# Fitting a two-helix minibinder to a Lysobacter CBS domain protein

This site on a CBS domain-containing protein from Lysobacter poses a mixed chemical problem. Greasy side chains lie among charged groups and exposed backbone, spread over helices, strands and loops. A binder has to cover the nonpolar parts while offering partners to the polar groups it takes away from water.

Target sequence: MSRSNTVRELIKRAPITTNPTDPLSEAYRLMREHDVSQLPVLDGGHIAGIVDESDILLHVYGDPKRFADPVSIAMVTRLELTPAGASLETLLPIFERGHVAMIAENGKLTGLITRVDLLDWLGSAVA

Starting binder, 65 residues: MSEEIREEYEREKRAIYRRILRLIRRLDREGPDNAEARRELDEAQDEDDRLYERYRERAREAAAQ

Backbone model:
Amino acid sequence: MSRSNTVRELIKRAPITTNPTDPLSEAYRLMREHDVSQLPVLDGGHIAGIVDESDILLHVYGDPKRFADPVSIAMVTRLELTPAGASLETLLPIFERGHVAMIAENGKLTGLITRVDLLDWLGSAVA
Amino acid sequence: MSEEIREEYEREKRAIYRRILRLIRRLDREGPDNAEARRELDEAQDEDDRLYERYRERAREAAAQ
């Protein structure tokens, strides 16, 4: 069987993202709806950062009214991007950290890959 | 955690983010091989990391109270 072993093969649909001005409540809602612990943050088409469930929790724990605050206040601007042409094994350390893989091509976010996405892909090869 | 500490963090975070966004746009415009802009971006992201780590520590201490 001729199967490519690049990250591109796991990309099924456009990534779920948020904006720096979206409320943290919306980011959290998307995380719950799509079963992800992290979301990429886009600003005018540029990858601006990443917002994480644990960082939202830290921000709102003492004051739940803070769910109305913008994503930008709780996001981290340094993020790890994985090239679409990278081998599948590059995802393993990311998943070990409990993170989501953010896939980029030509400076643009093209995919968002979870541990479950990789397991599903591997499982389909056995059938 | 005091509201004053939180407001100061928010001001600093917005300032750093605006600087980072300018550098990202500069690299997009001038190309990824601009070593000066890449160095400035790395420095700004380091500042962001340090700011956020200080904020996290204060938030954890407040939660333990």

Every structure and binding effect here comes from a predictive model, so each is a plausible estimate and none is a measurement. Substitutions are always in the binder, and each variant is compared with the parent sequence, the best design up to that point.

## The target's helical face and the loop at R78

The first variant is D49E/A59L, both in the binder's second helix. D49 forms a salt bridge with target R78, and A59 rests against target L58. The pair is predicted to strengthen binding. E49 keeps the salt bridge, L59 reaches target H59 as well as L58, and binder R60 joins in against L58. Leucine plausibly covers this patch better than alanine, though the credit cannot be divided between the substitutions. Both enter the parent sequence.

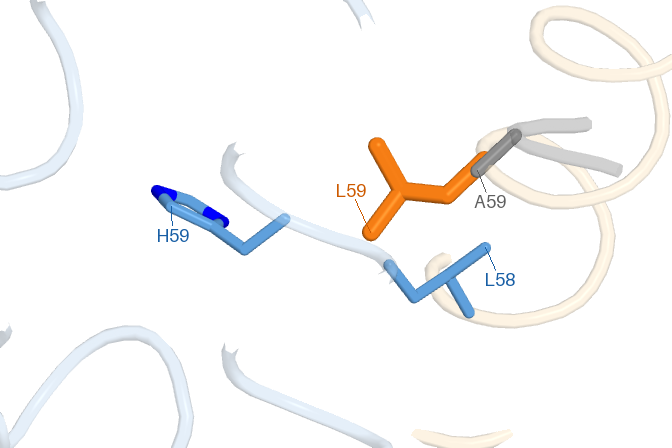
A59L beside target L58 and H59, with the old side chain in gray, the new one in orange and target residues in blue. These views use one predicted model apiece and draw its polar contacts as dashes; a bond that most other predictions lack is treated as absent in the text.

R6W, in the first helix, replaces an arginine that lies against target R66 despite their shared positive charge. This is expected to hurt. Tryptophan removes the like-charge pairing and touches target H59, R66, D69 and I73, so the contacts do not explain the loss. Touching more of the target does not guarantee a better design.

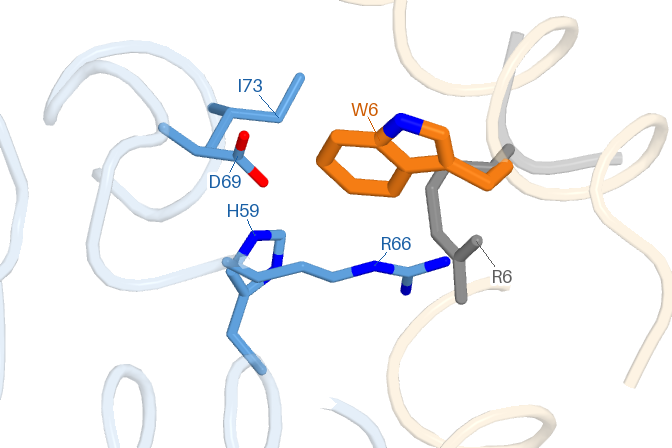
R6W with target H59, R66, D69 and I73.

In D46L/A63S, the second helix gives up an aspartate paired with target R78 and an alanine resting on target Y61. The predicted effect is strongly negative. L46 lies against R78 but cannot balance its charge, and S63 finds no lasting partner. Binder D42 also lets go of R78, and binder R56 loses its salt bridge to target D55. Lost charge pairing and lost nonpolar contact could both contribute.

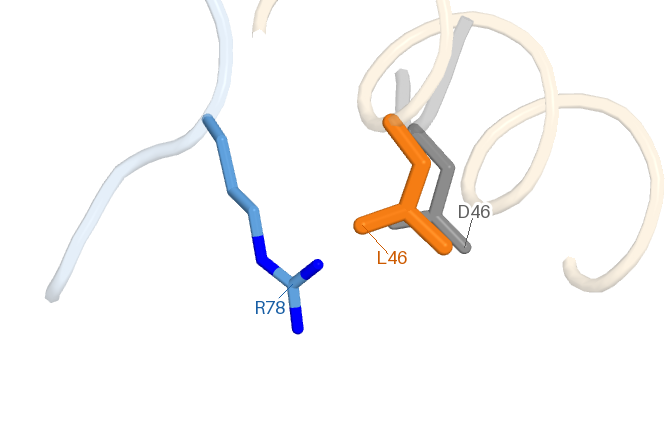
D46L next to target R78.

## The target's 75–77 loop and its neighbors

D48H changes a second-helix aspartate that sits against target T77 and hydrogen bonds to its side chain and backbone. The substitution is predicted to stabilize the complex. Histidine gives up the backbone bond but keeps the other, and lies across both target V76 and T77. Binder Y17 now reaches T77, while binder K13 switches from the backbone of target M75 to that of S72. A polar ring may suit this partly greasy loop because it covers surface without burying a negative charge. H48 joins D49E/A59L in the parent sequence.

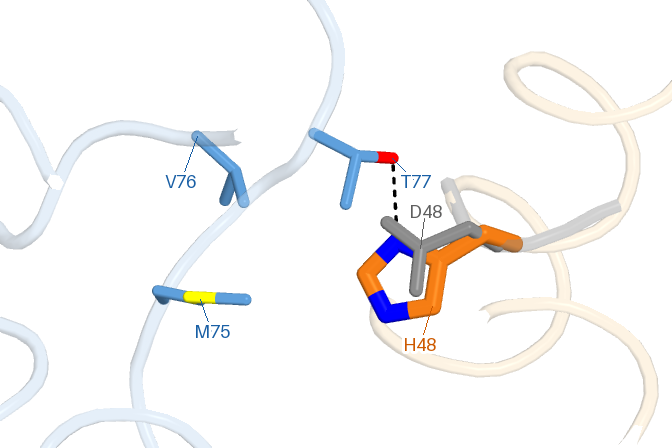
D48H against target M75, V76 and T77.

Next comes Y17N in the first helix. The tyrosine hydrogen bonds to target D43, on a strand, and nestles against target A48, M75 and T77. Binding is predicted to weaken sharply, and the binder can no longer be placed reliably. Asparagine can form hydrogen bonds, but probably lacks the reach and broad face to span these residues.

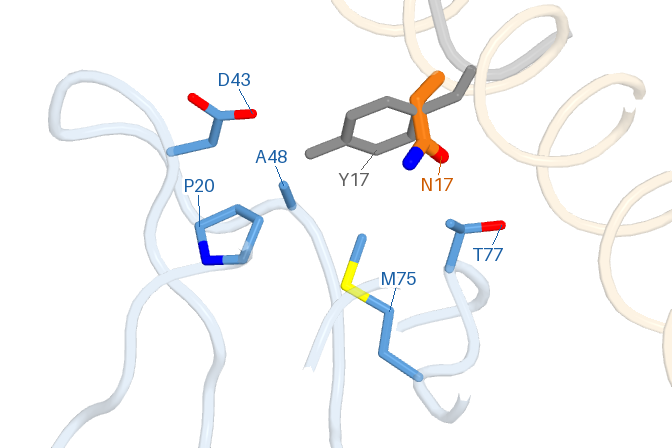
Y17N near target P20, D43, A48, M75 and T77, with the variant overlaid on the parent's pose.

## The first helix, from position 6 to position 17

R6M puts a flexible, neutral side chain in place of the arginine near target R66. The predicted effect is negative. Methionine settles against target H59, R66 and I73, yet, as with tryptophan, the added contact brings no benefit. Arginine might be useful for its solubility or for pairing with acids on its own helix, but that is conjecture.

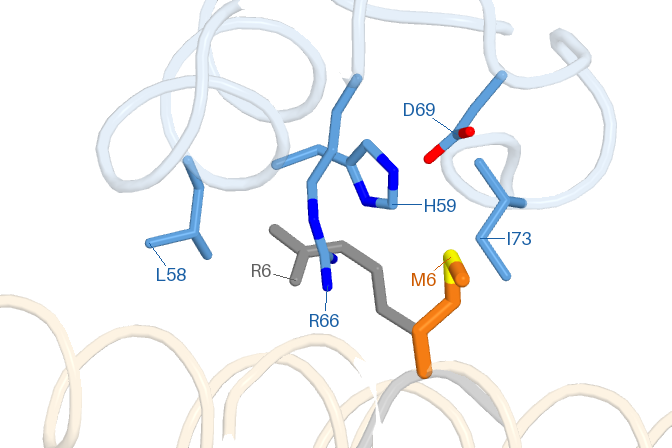
R6M among target L58, H59, R66, D69 and I73.

K13Q replaces the lysine that hydrogen bonds to the backbone of target S72. It is predicted to weaken binding. Glutamine makes the same bond, but elsewhere binder R25 leaves target H46 and binder Y55 leaves target I73. Lysine's length or charge may help seat the binder in a way that the hydrogen bond alone does not.

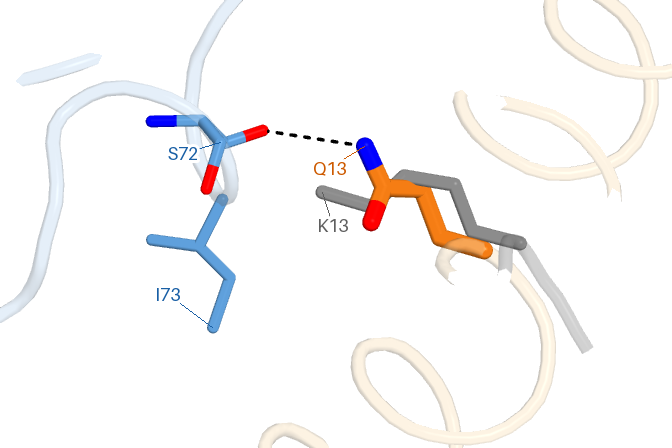
K13Q beside target S72 and I73.

Y17V puts a small, branched hydrophobe where tyrosine links target D43 with A48, M75 and T77. This is expected to hurt badly. No dependable binding arrangement emerges, which suggests that greasiness is insufficient without the ring's size and its hydroxyl.

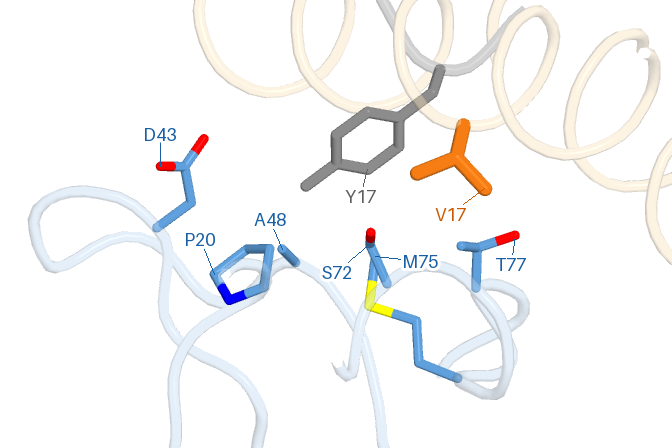
Y17V with target P20, D43, A48, S72, M75 and T77.

## Both sides of target T77

Y17N/H48D removes the tyrosine that spans target D43 to T77 and swaps the histidine on target V76 and T77 back to aspartate. The combination is predicted to destabilize the complex greatly. D48 recovers its original bonds to T77, while N17 bonds to the backbone of target S72 and makes none of tyrosine's contacts. Since Y17N is so costly alone, the missing ring is probably enough to account for this.

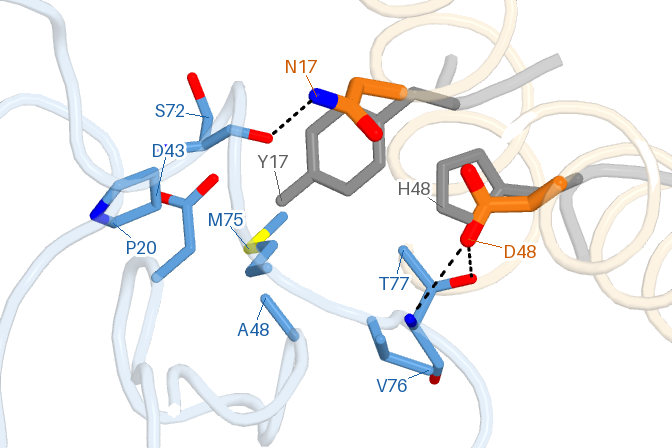
Y17N/H48D with target P20, D43, A48, S72, M75, V76 and T77.

Y17N/Q45Y takes that same tyrosine from the first helix and adds one to the second, where Q45 hydrogen bonds to the backbone of target T77. Here the predicted effect is large and negative. The binder's position becomes uncertain, so the new ring evidently does not make up for the old one. What Q45Y would do alone remains unknown.

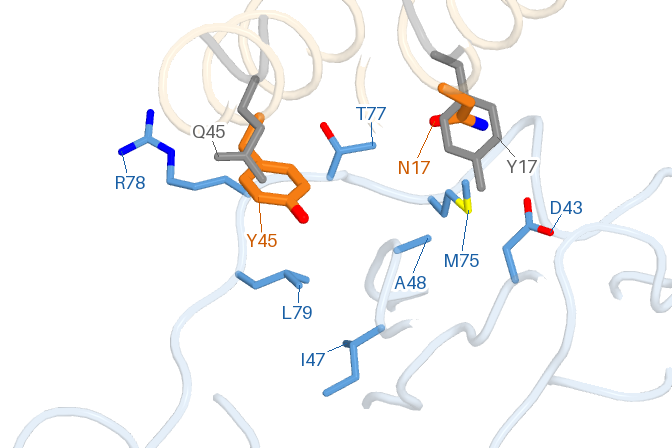
Y17N/Q45Y near target D43, I47, A48, M75, T77, R78 and L79, with the variant superimposed on the parent's pose.

## Around target R66, and a distant binder position

R6M/A35E changes the arginine near target R66 and a second-helix alanine with no persistent target contact. Together they are predicted to weaken binding substantially. M6 only grazes target H59, D69 and I73, E35 stays clear of the target, and binder R25 loses target H46. The drop exceeds that of R6M alone, implicating A35E in this background, although the contacts offer no clear mechanism.

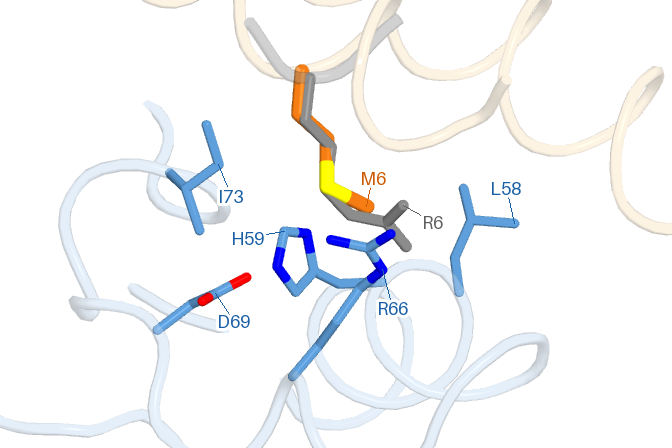
R6M with target L58, H59, R66, D69 and I73.

E3Q neutralizes the first-helix glutamate that forms a salt bridge with target R66. Predicted binding is essentially unchanged. Glutamine hydrogen bonds to the same arginine, so a neutral polar partner seems adequate here. The parent sequence keeps E3.

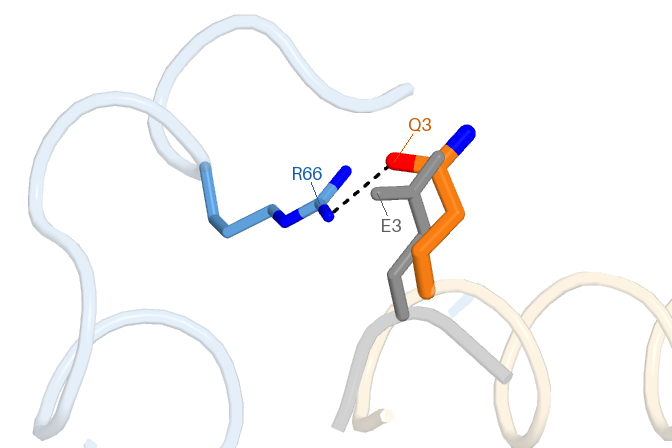
E3Q facing target R66.

R6M/Y17N combines replacement of the arginine beside target R66 with replacement of the tyrosine on target D43, A48, M75 and T77. It is expected to hurt a great deal. The binder has no trustworthy placement, as with Y17N alone, and methionine provides no rescue.

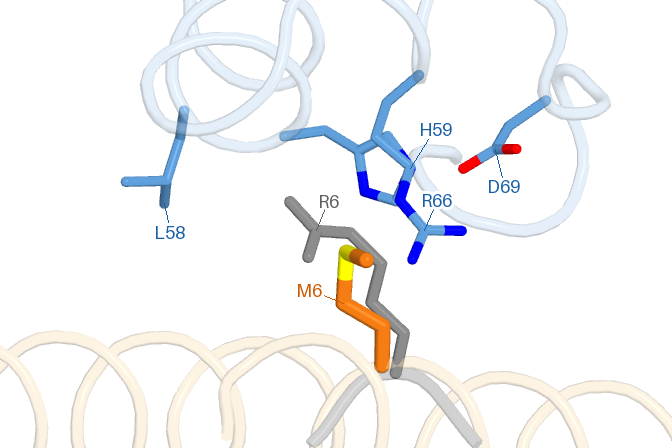
R6M near target L58, H59, R66 and D69, with the variant overlaid on the parent's pose.

## Between target D43 and M75

Y17R offers a long, positive side chain in place of the tyrosine bonded to the acidic target D43. The complex is predicted to be strongly destabilized, and its geometry is left unresolved. Arginine could in principle pair with D43, but it is presumably a poor match for the nonpolar surface of target A48 and M75.

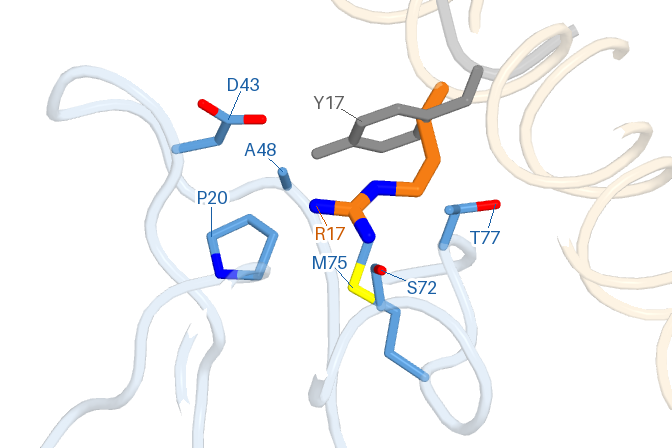
Y17R near target P20, D43, A48, S72, M75 and T77, with the variant superimposed on the parent's pose.

Y17H keeps an aromatic ring where tyrosine touches target D43, A48, M75 and T77. The predicted effect is heavily negative, with no convincing docked structure. Histidine is shorter and more polar, and probably cannot both cover the patch and reach D43.

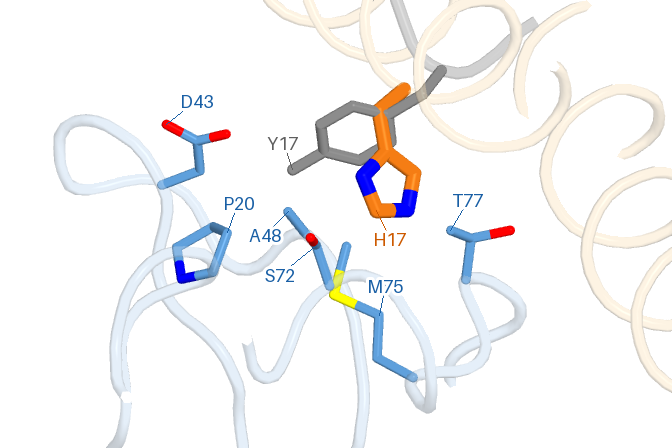
Y17H near target P20, D43, A48, S72, M75 and T77, with the variant overlaid on the parent's pose.

## The second helix at positions 59 and 45

L59F enlarges the leucine that lies on target L58 and H59. Binding is predicted to weaken markedly. No reliable model of the complex remains to show why, but a rigid, wider ring may not fit where leucine does.

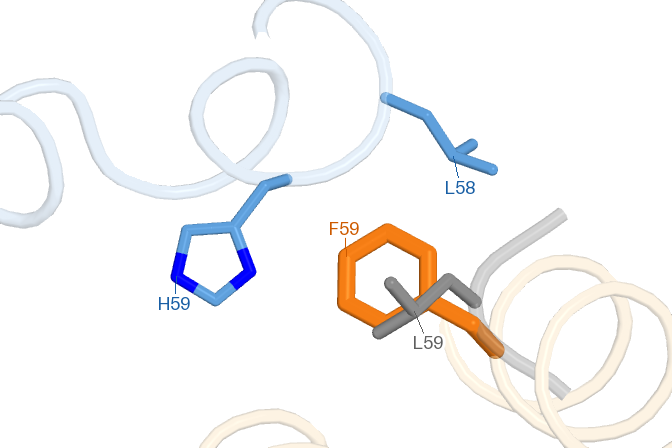
L59F beside target L58 and H59, with the variant superimposed on the parent's pose.

R6D/Q45R reverses the charge near target R66 and replaces the glutamine bonded to the backbone of target T77. This pair is expected to hurt severely. The binder adopts a different pose: D6 just brushes T77, while R45 bonds to the backbone of target L58 and Y61 and lies against the like-charged R66. Because the whole binder moves, these contacts say little about either substitution in the original arrangement.

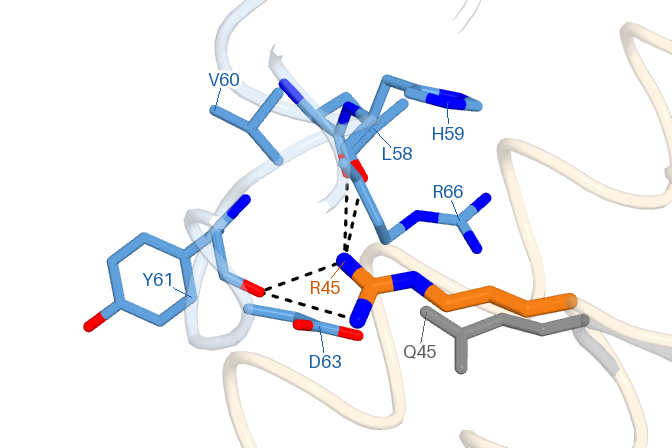
Q45R with target L58, H59, V60, Y61, D63 and R66, with the parent binder overlaid on the new pose.

## What this target asks of a binder

The best design carries D48H/D49E/A59L. It is predicted to bind far better than the starting sequence, and its interface is modelled with confidence.

Final sequence: MSEEIREEYEREKRAIYRRILRLIRRLDREGPDNAEARRELDEAQDEHERLYERYRERLREAAAQ

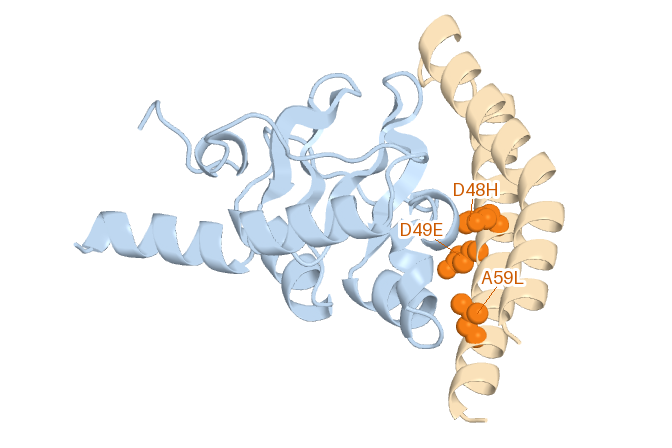
The whole final complex, with the target in pale blue, the binder in pale orange and side chains that differ from the start as orange spheres.

Above all, the predictions favor tyrosine at binder position 17, with its ring on target A48, M75 and T77 and its hydroxyl at D43. Asparagine, valine, arginine and histidine all fall far short. On the second helix, they favor histidine over aspartate at 48, covering target V76 and T77, and a medium-sized aliphatic residue at 59, against target L58 and H59. Leucine arrived there together with E49, so its separate benefit is inferred.

Binder Y52, Y55 and R56 complete this face through polar contacts to target D55 and H59, though none was varied. On the first helix, the predictions favor keeping R6 and K13, while position 3 accepts glutamate or glutamine.

They argue against phenylalanine at 59 and against tryptophan or methionine at 6. Changes at binder 35, 45, 46 and 63 also call for caution, though each was tried only in combination. Salt bridges to target R78 are absent from the final modelled interface, so they appear less central than well-fitted side chains that cover nonpolar surface and satisfy the polar groups beside it.